Substitutions in a nanobody against YtxJ

The target is the bacillithiol system redox-active protein YtxJ.

Target sequence: MKTLTRINTIEQLNDGIALSSEAPLLLFKHSTRCPISAHAYKEVSAYLQDSPADEVNYSIIYVVEDRSVSLEAADRLGVRHESPQVILVKNGTPVWHTSHSQITSSGLSSVLSES

Starting nanobody, numbered sequentially rather than by an antibody scheme: EVQLVESGGGLVQAGGSLRLFCAASGFTFSGYFDAWLRQAPGKRREWVADINDGGRTYYADSVKDRFTISRDNAKNTVSLQMNSLKPEDTAIYFCARRTAARGLGQSGGRRITIYWGQGTQVTVSS

The two are predicted to dock like this:
Amino acid sequence: MKTLTRINTIEQLNDGIALSSEAPLLLFKHSTRCPISAHAYKEVSAYLQDSPADEVNYSIIYVVEDRSVSLEAADRLGVRHESPQVILVKNGTPVWHTSHSQITSSGLSSVLSES
Amino acid sequence: EVQLVESGGGLVQAGGSLRLFCAASGFTFSGYFDAWLRQAPGKRREWVADINDGGRTYYADSVKDRFTISRDNAKNTVSLQMNSLKPEDTAIYFCARRTAARGLGQSGGRRITIYWGQGTQVTVSS
């Protein structure tokens, strides 16, 4: 079972992206006010409770509370901002992303079992 | 068709400088994200620096203030100026390029295509 680490400063975001050279970073952009995002949160949580990939750093950005960090991630990574959204970062660069209802525990399992 | 070719590597003494170049050809996109990465013997590939489509640059802490990434759109090249080189900078250096990610993802997610060069060796002697 794994938990999500909150990224709430730009320094934490940049550190996470840099460290993705050692282990992939999964960024989950989440809104606590949105039913679609609540469903995505349940899907991400289900993935993390049932044999998640061990060598991945799982992180969450709260898009309302930490808006500047959320927008910086979009600019830095060149991935248009969506909420909810998951972005997989390897070696400092995004390699996959999905958003809204496409965020599923089975999709996460599939993409994170690939090296 | 699309190709990235690194050059400028070699042997240099600690404290010295090198400038790496990445020549891009065959790309028909607009807006690029370009990066330099390196891989030392027996280690994972490590991100070094990147430059986004708007020209903003980012650096790993280990190279900050010593390395400078730049892009020349007219020559279709990306370069990495490396100053104050240390033995721990010894690695094969790779450039990478991708387009800006598009908007909404498709069903099952969207993979981003990353184009890689073959790498150039940098060796820093003590």
């Amino acid at each position: 079972m794994k938990t999500l680490t909150r990224i709430n400063t730009i320094e934490q975001l940049n550190d996470g992206i840099a460290l993705s050279s050692e282990a992939p970073l999964l960024l989950f952009k989440h809104s606590t006010r949105c039913p679609i995002s609540a469903h995505a949160y349940k899907e991400v949580s289900a993935y993390l409770q049932d044999s998640p990939a061990d060598e991945v750093n799982y992180s969450i950005i709260y898009v309302v509370e930490d808006r500047s960090v959320s927008l910086e991630a979009a600019d830095r990574l060149g991935v248009r901002h969506e909420s909810p959204q998951v972005i997989l970062v390897k070696n400092g660069t995004p390699v996959w992303h999905t958003s809204h209802s496409q965020i599923t525990s089975s999709g996460l399992s599939s993409v994170l079992s690939e090296s | 068709e699309v190709q990235l070719v690194e050059s400028g590597g070699g042997l240099v003494q600690a404290g010295g400088s090198l400038r790496l170049f990445c020549a891009a050809s065959g790309f028909t996109f607009s807006g690029y994200f370009d990066a330099w990465l390196r891989q030392a013997p027996g280690k994972r590939r490590e991100w070094v620096a990147d430059i986004n489509d708007g020209g903003r640059t980012y650096y790993a802490d280990s190279v900050k203030d010593r390395f400078t990434i730049s892009r020349d759109n007219a020559k279709n090249t990306v370069s990495l100026q490396m100053n104050s080189l240390k033995p721990e900078d010894t690695a094969i250096y790779f450039c990478a390029r991708r387009t800006a990610a598009r908007g909404l993802g498709q069903s099952g997610g969207r993979r981003i295509t990353i184009y890689w060069g073959q790498g150039t060796q940098v060796t820093v002697s003590s």

All structures and outcomes here are computed rather than measured, so real binding may differ.

Problem: In the binder's CDR3, Arg111 forms a salt bridge with target Glu114. What does p.Arg111Pro do?

Solution: Predicted affinity increases, and this design becomes the current lead. Pro111 only grazes target Val95 and Trp96, but binder Gly103 and Gly109 gain backbone hydrogen bonds to target Arg80 and Thr98, respectively. Proline may stiffen the loop in a useful shape.

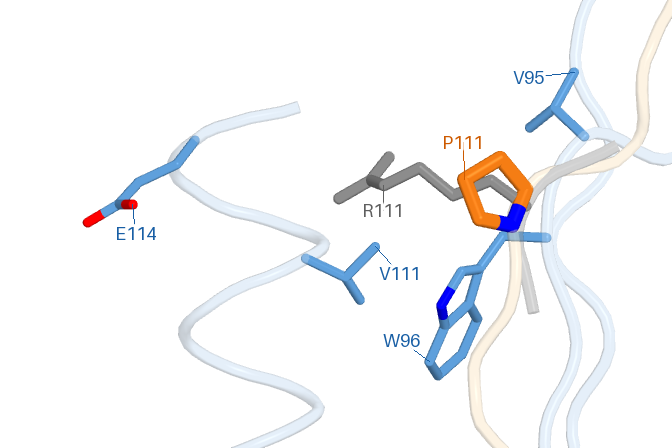
The p.Arg111Pro site, with the old side chain gray, the new one orange, and target Val95, Trp96 and Glu114 blue. In every panel, a dashed line is a polar contact in that particular model; the text follows the consensus of the predictions, so the two can differ.

Problem: The backbone of CDR3 Gly109 now bonds to target Thr98. How does p.Gly109Ile fare?

Solution: It is expected to be a weaker binder, so Gly109 stays. Ile109 rests against target Trp96, but the Thr98 bond disappears, as does binder Gly103's bond to target Arg80. The loop may need glycine's backbone freedom.

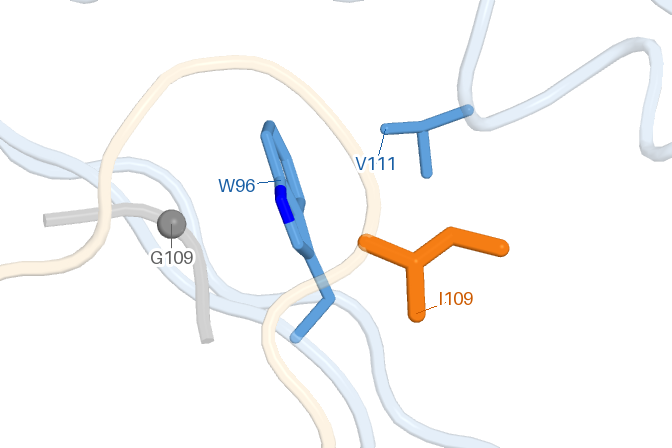
An overlay of p.Gly109Ile near target Trp96 and Val111.

Problem: CDR2 Asn52 hydrogen-bonds to the backbone and side chain of target Asp75. What follows from p.Asn52Glu?

Solution: Predicted affinity decreases sharply. No reliable binding arrangement emerges, plausibly because the longer, negative glutamate is repelled by Asp75.

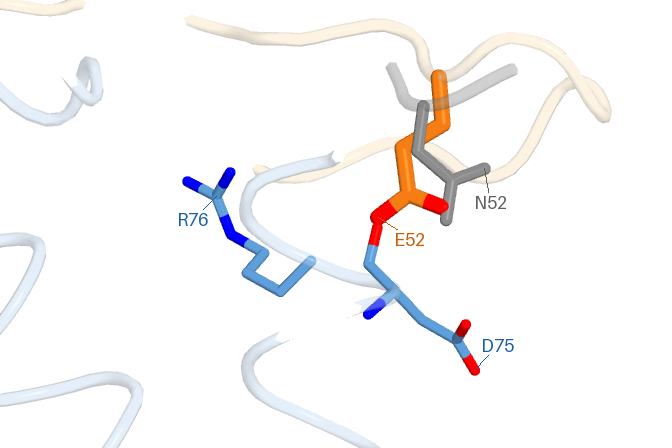
The p.Asn52Glu site beside target Asp75 and Arg76.

Problem: CDR3 Arg98 hydrogen-bonds to the target's Leu77 backbone and lies against its Pro94, while binder Arg110 pairs backbones with target His97. What does p.Arg98Glu/p.Arg110Thr do?

Solution: The pair is predicted to diminish binding greatly, and the nanobody cannot be placed with confidence. Glutamate cannot donate arginine's hydrogen bond, a possible cause, though this design does not separate the substitutions.

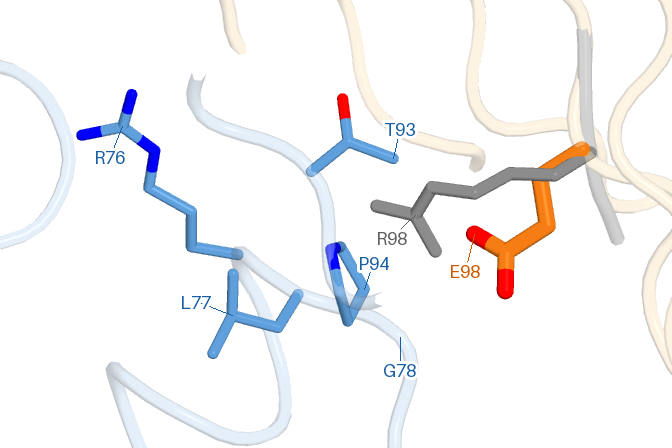
The p.Arg98Glu substitution, overlaid on the earlier pose near target Leu77 and Pro94.

Problem: With binder Arg98 still contacting target Leu77 and Pro94, what is the effect of p.Arg98Phe?

Solution: A much weaker binder is expected, with no dependable pose. Phenylalanine could cover a proline, but its ring cannot replace the hydrogen bond to Leu77, which may be what matters.

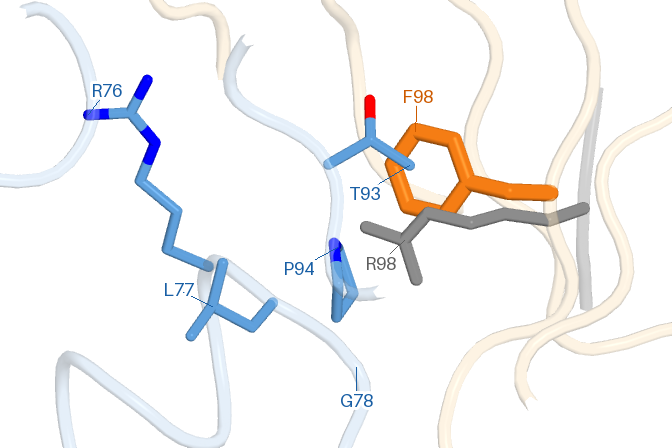
The p.Arg98Phe substitution on the earlier pose, with target Leu77, Thr93 and Pro94.

Problem: CDR2 Asp50 makes a salt bridge with target Arg76. How does p.Asp50Leu compare with the current lead?

Solution: Predicted affinity decreases. Leu50 touches Arg76 without balancing its charge, and binder Tyr58 and Gly103 lose their hydrogen bonds to the target. Nonpolar contact seems a poor replacement for the charge pair.

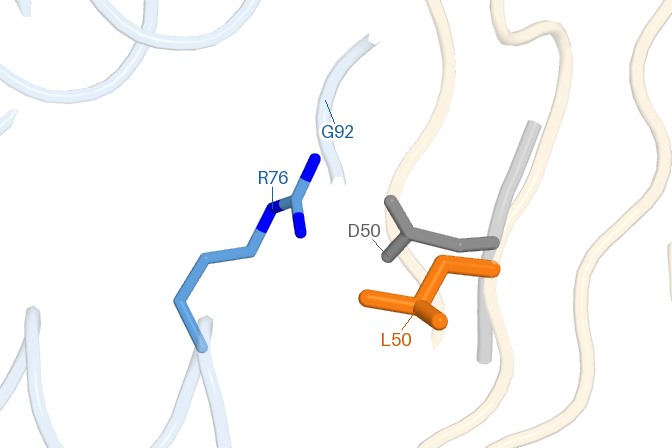
The p.Asp50Leu site with target Arg76 and Gly92.

Problem: CDR3 Ala101 pairs backbones with target Gly78 and touches Val79 and His97. Binder Ile112 pairs backbones with target Val95 and sits against Pro94, Val95 and His97. What does p.Ala101Tyr/p.Ile112Thr do?

Solution: This design is expected to be a weaker binder. Both backbone pairings survive, and Tyr101 and Thr112 add bonds to the target backbone at Arg80 and Pro94, respectively. However, packing shrinks at both positions, and binder Gly103 loses its bond. Lost nonpolar contact may outweigh the gains, but neither substitution can be blamed alone.

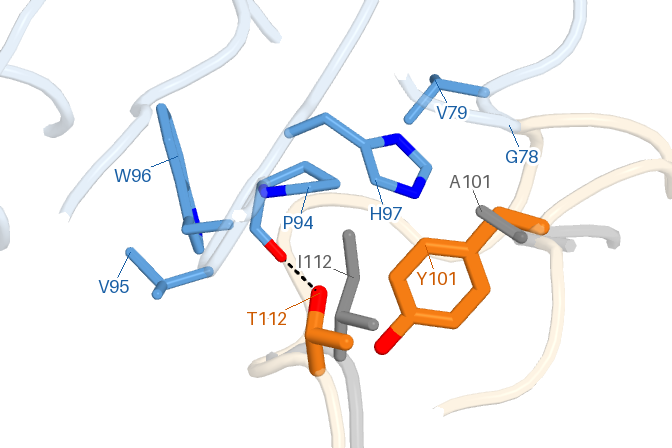
The p.Ala101Tyr/p.Ile112Thr sites with target Gly78, Val79 and Pro94 through His97.

Problem: CDR1 Phe33 lies against target Leu77 and Gly78, and CDR2 Arg56 forms salt bridges with target Glu72 and Asp75. What happens with p.Phe33Thr/p.Arg56Tyr?

Solution: There is a large decrease in predicted affinity, and no convincing complex forms. Removing a positive charge from the acidic patch is a plausible cause, although the smaller residue 33 could contribute.

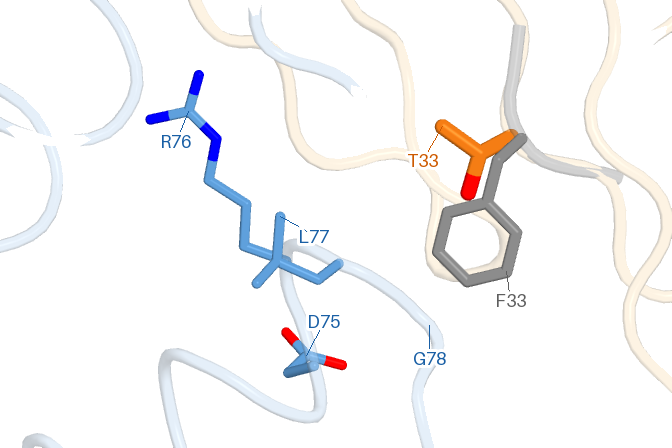
The p.Phe33Thr substitution, superimposed on the earlier pose by target Leu77 and Gly78.

Problem: CDR2 Tyr58 hydrogen-bonds to target Glu72 and leans on target Arg76. How does p.Tyr58Trp fare?

Solution: It is predicted to boost binding and joins Pro111 in the current lead. Trp58 keeps the Arg76 contact, although the Glu72 bond and binder Gly103's bond to target Arg80 are lost. The broader ring may offer a better surface for arginine's flat, charged end.

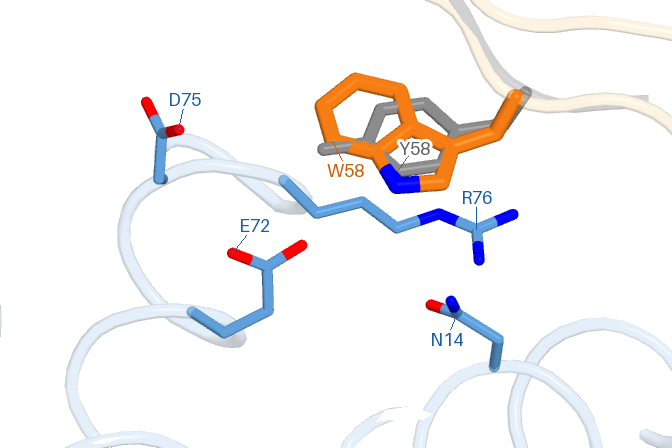
The p.Tyr58Trp site among target Glu72, Asp75 and Arg76.

Problem: Binder Arg98 contacts target Leu77 and Pro94, and binder Ile112 covers target Pro94, Val95 and His97. What follows from p.Arg98Phe/p.Ile112Asn?

Solution: Predicted affinity decreases steeply, leaving the pose uncertain. Since p.Arg98Phe alone has a similar effect, this reveals little about Asn112.

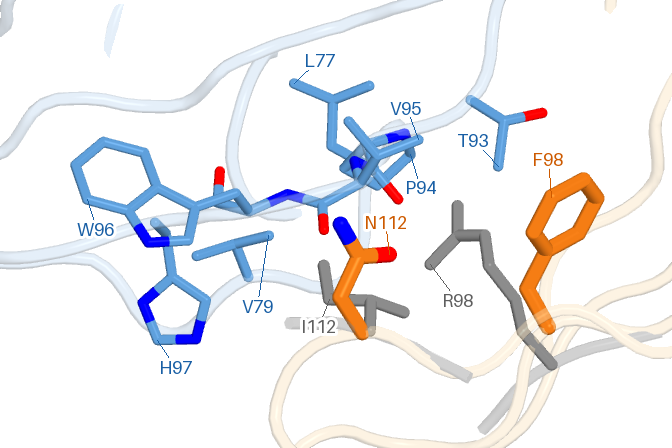
The p.Arg98Phe/p.Ile112Asn pair on the earlier pose, near target Leu77, Pro94, Val95 and His97.

Problem: Binder Arg56 bridges to target Glu72 and Asp75. What does p.Arg56His do?

Solution: The design is expected to be a far weaker binder and has no trustworthy pose. Histidine is shorter and mostly uncharged, so it probably cannot sustain those salt bridges.

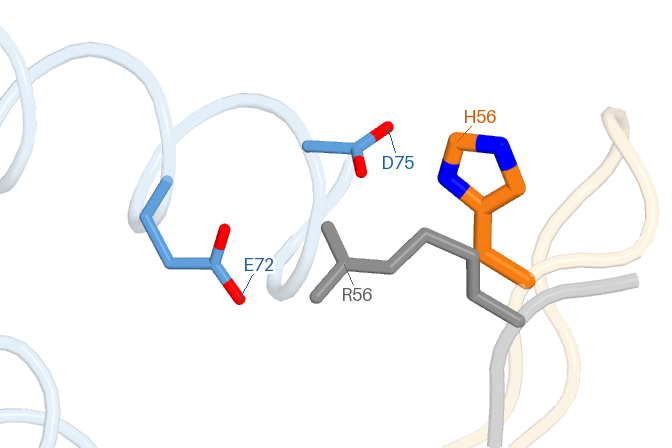
The p.Arg56His site with target Glu72 and Asp75.

Problem: CDR3 Ile114 rests on target Thr93. What is the effect of p.Ile114Glu?

Solution: It is predicted to diminish binding greatly. Yet Glu114 still touches Thr93 and adds a hydrogen bond to it, while binder Trp58 gains contact with target Asp75. The contacts do not explain the result; partly burying a charge may be costly.

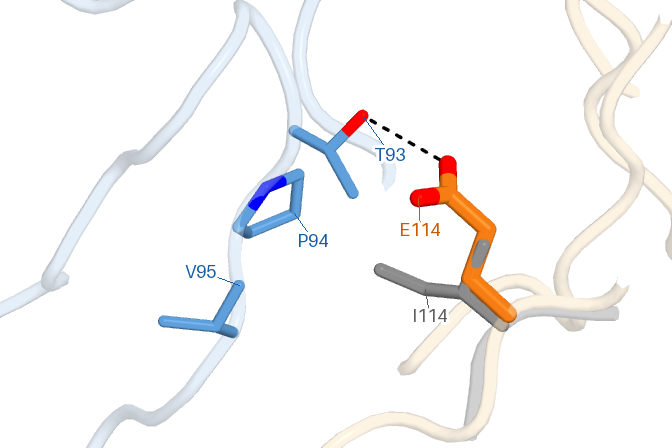
The p.Ile114Glu site beside target Thr93, Pro94 and Val95.

Problem: Binder Arg98 bonds to the target's Leu77 backbone and touches its Pro94. How does p.Arg98Leu fare?

Solution: Predicted affinity decreases sharply, with no reliable placement. Leucine, like phenylalanine and glutamate, lacks a side-chain hydrogen-bond donor and a positive charge, suggesting that bulk alone is insufficient here.

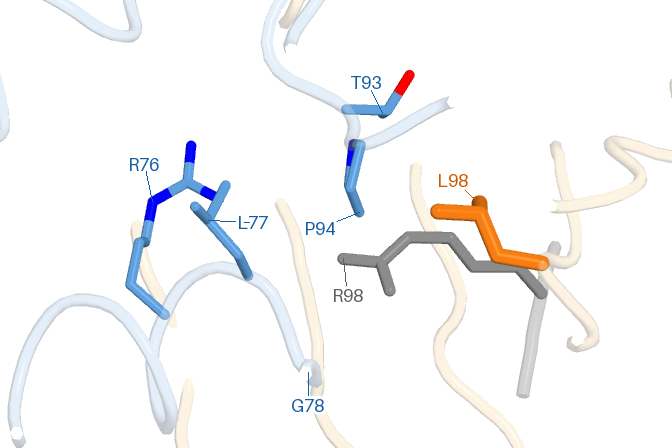
The p.Arg98Leu substitution, overlaid on the earlier pose with target Leu77 and Pro94.

Problem: Binder Phe33 contacts target Leu77 and Gly78, while CDR2 Gly54 has no consistent target contact. What happens with p.Phe33Ile/p.Gly54Arg?

Solution: A stronger binder is expected, and both substitutions enter the current lead. Ile33 only brushes the target, but Arg54 forms a salt bridge with target Asp75. Binder Arg102 also bridges to Asp75 and bonds to the target backbone at Ala74 and Asp75, while binder Asn52 loses its bond to the Asp75 side chain. Added charge pairing may explain the gain, though Ile33 could contribute.

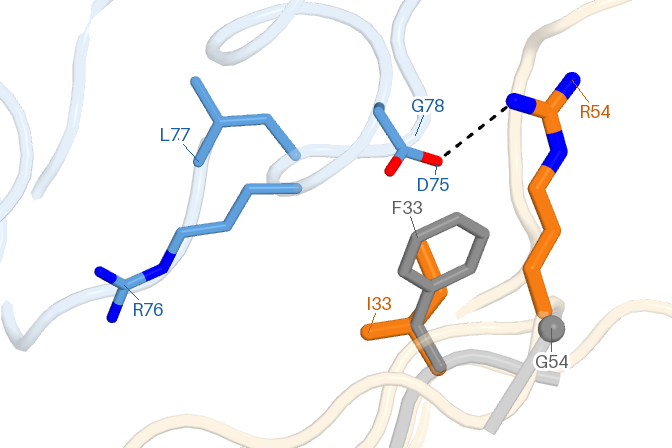
The p.Phe33Ile/p.Gly54Arg sites with target Asp75 through Gly78.

Problem: Binder Arg54 now pairs with target Asp75. What does p.Arg54Asn do?

Solution: Predicted affinity decreases, so Arg54 stays. Asn54 scarcely reaches Asp75, although binder Asn52 regains its bond there. This suggests that the Arg54 salt bridge is useful in itself.

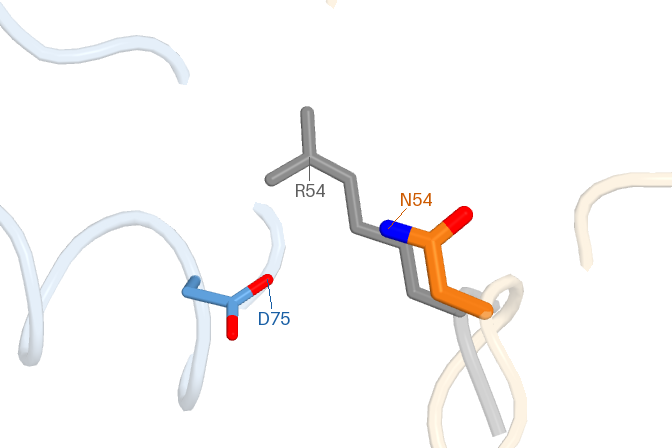
The p.Arg54Asn site next to target Asp75.

The best design overall is p.Phe33Ile/p.Gly54Arg/p.Tyr58Trp/p.Arg111Pro. It is expected to be a much stronger binder than the starting nanobody, and its interface is modelled with confidence.

Final sequence: EVQLVESGGGLVQAGGSLRLFCAASGFTFSGYIDAWLRQAPGKRREWVADINDRGRTWYADSVKDRFTISRDNAKNTVSLQMNSLKPEDTAIYFCARRTAARGLGQSGGRPITIYWGQGTQVTVSS

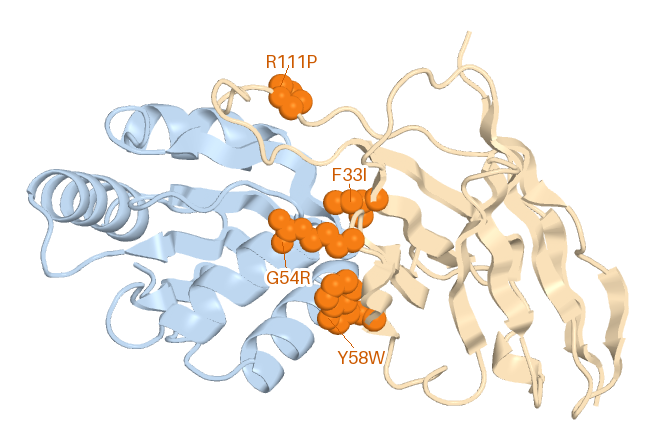
The whole final complex, with the target pale blue, the binder pale orange and the substituted side chains as orange spheres.

The predictions favor a binder whose CDR2 complements the charges on the target helix carrying Glu72, Asp75 and Arg76. Binder Arg54 and Arg56, helped by Arg102 from CDR3, meet the acidic residues, and neutral Asn52 bonds to the helix backbone. Target Arg76 is best met by an acid at binder position 50 and a broad aromatic ring at 58, with framework Trp47 alongside.

In CDR3, they favor Arg98 for reaching the target's Leu77 backbone, nonpolar Ile112 and Ile114 against the target strand from Thr93 to His97, and Gly109 and Pro111, probably for loop shape. They disfavor glutamate at binder positions 52 and 114, leucine at 50, a bulky residue at 109, and giving up the arginines at 54 and especially 56 and 98.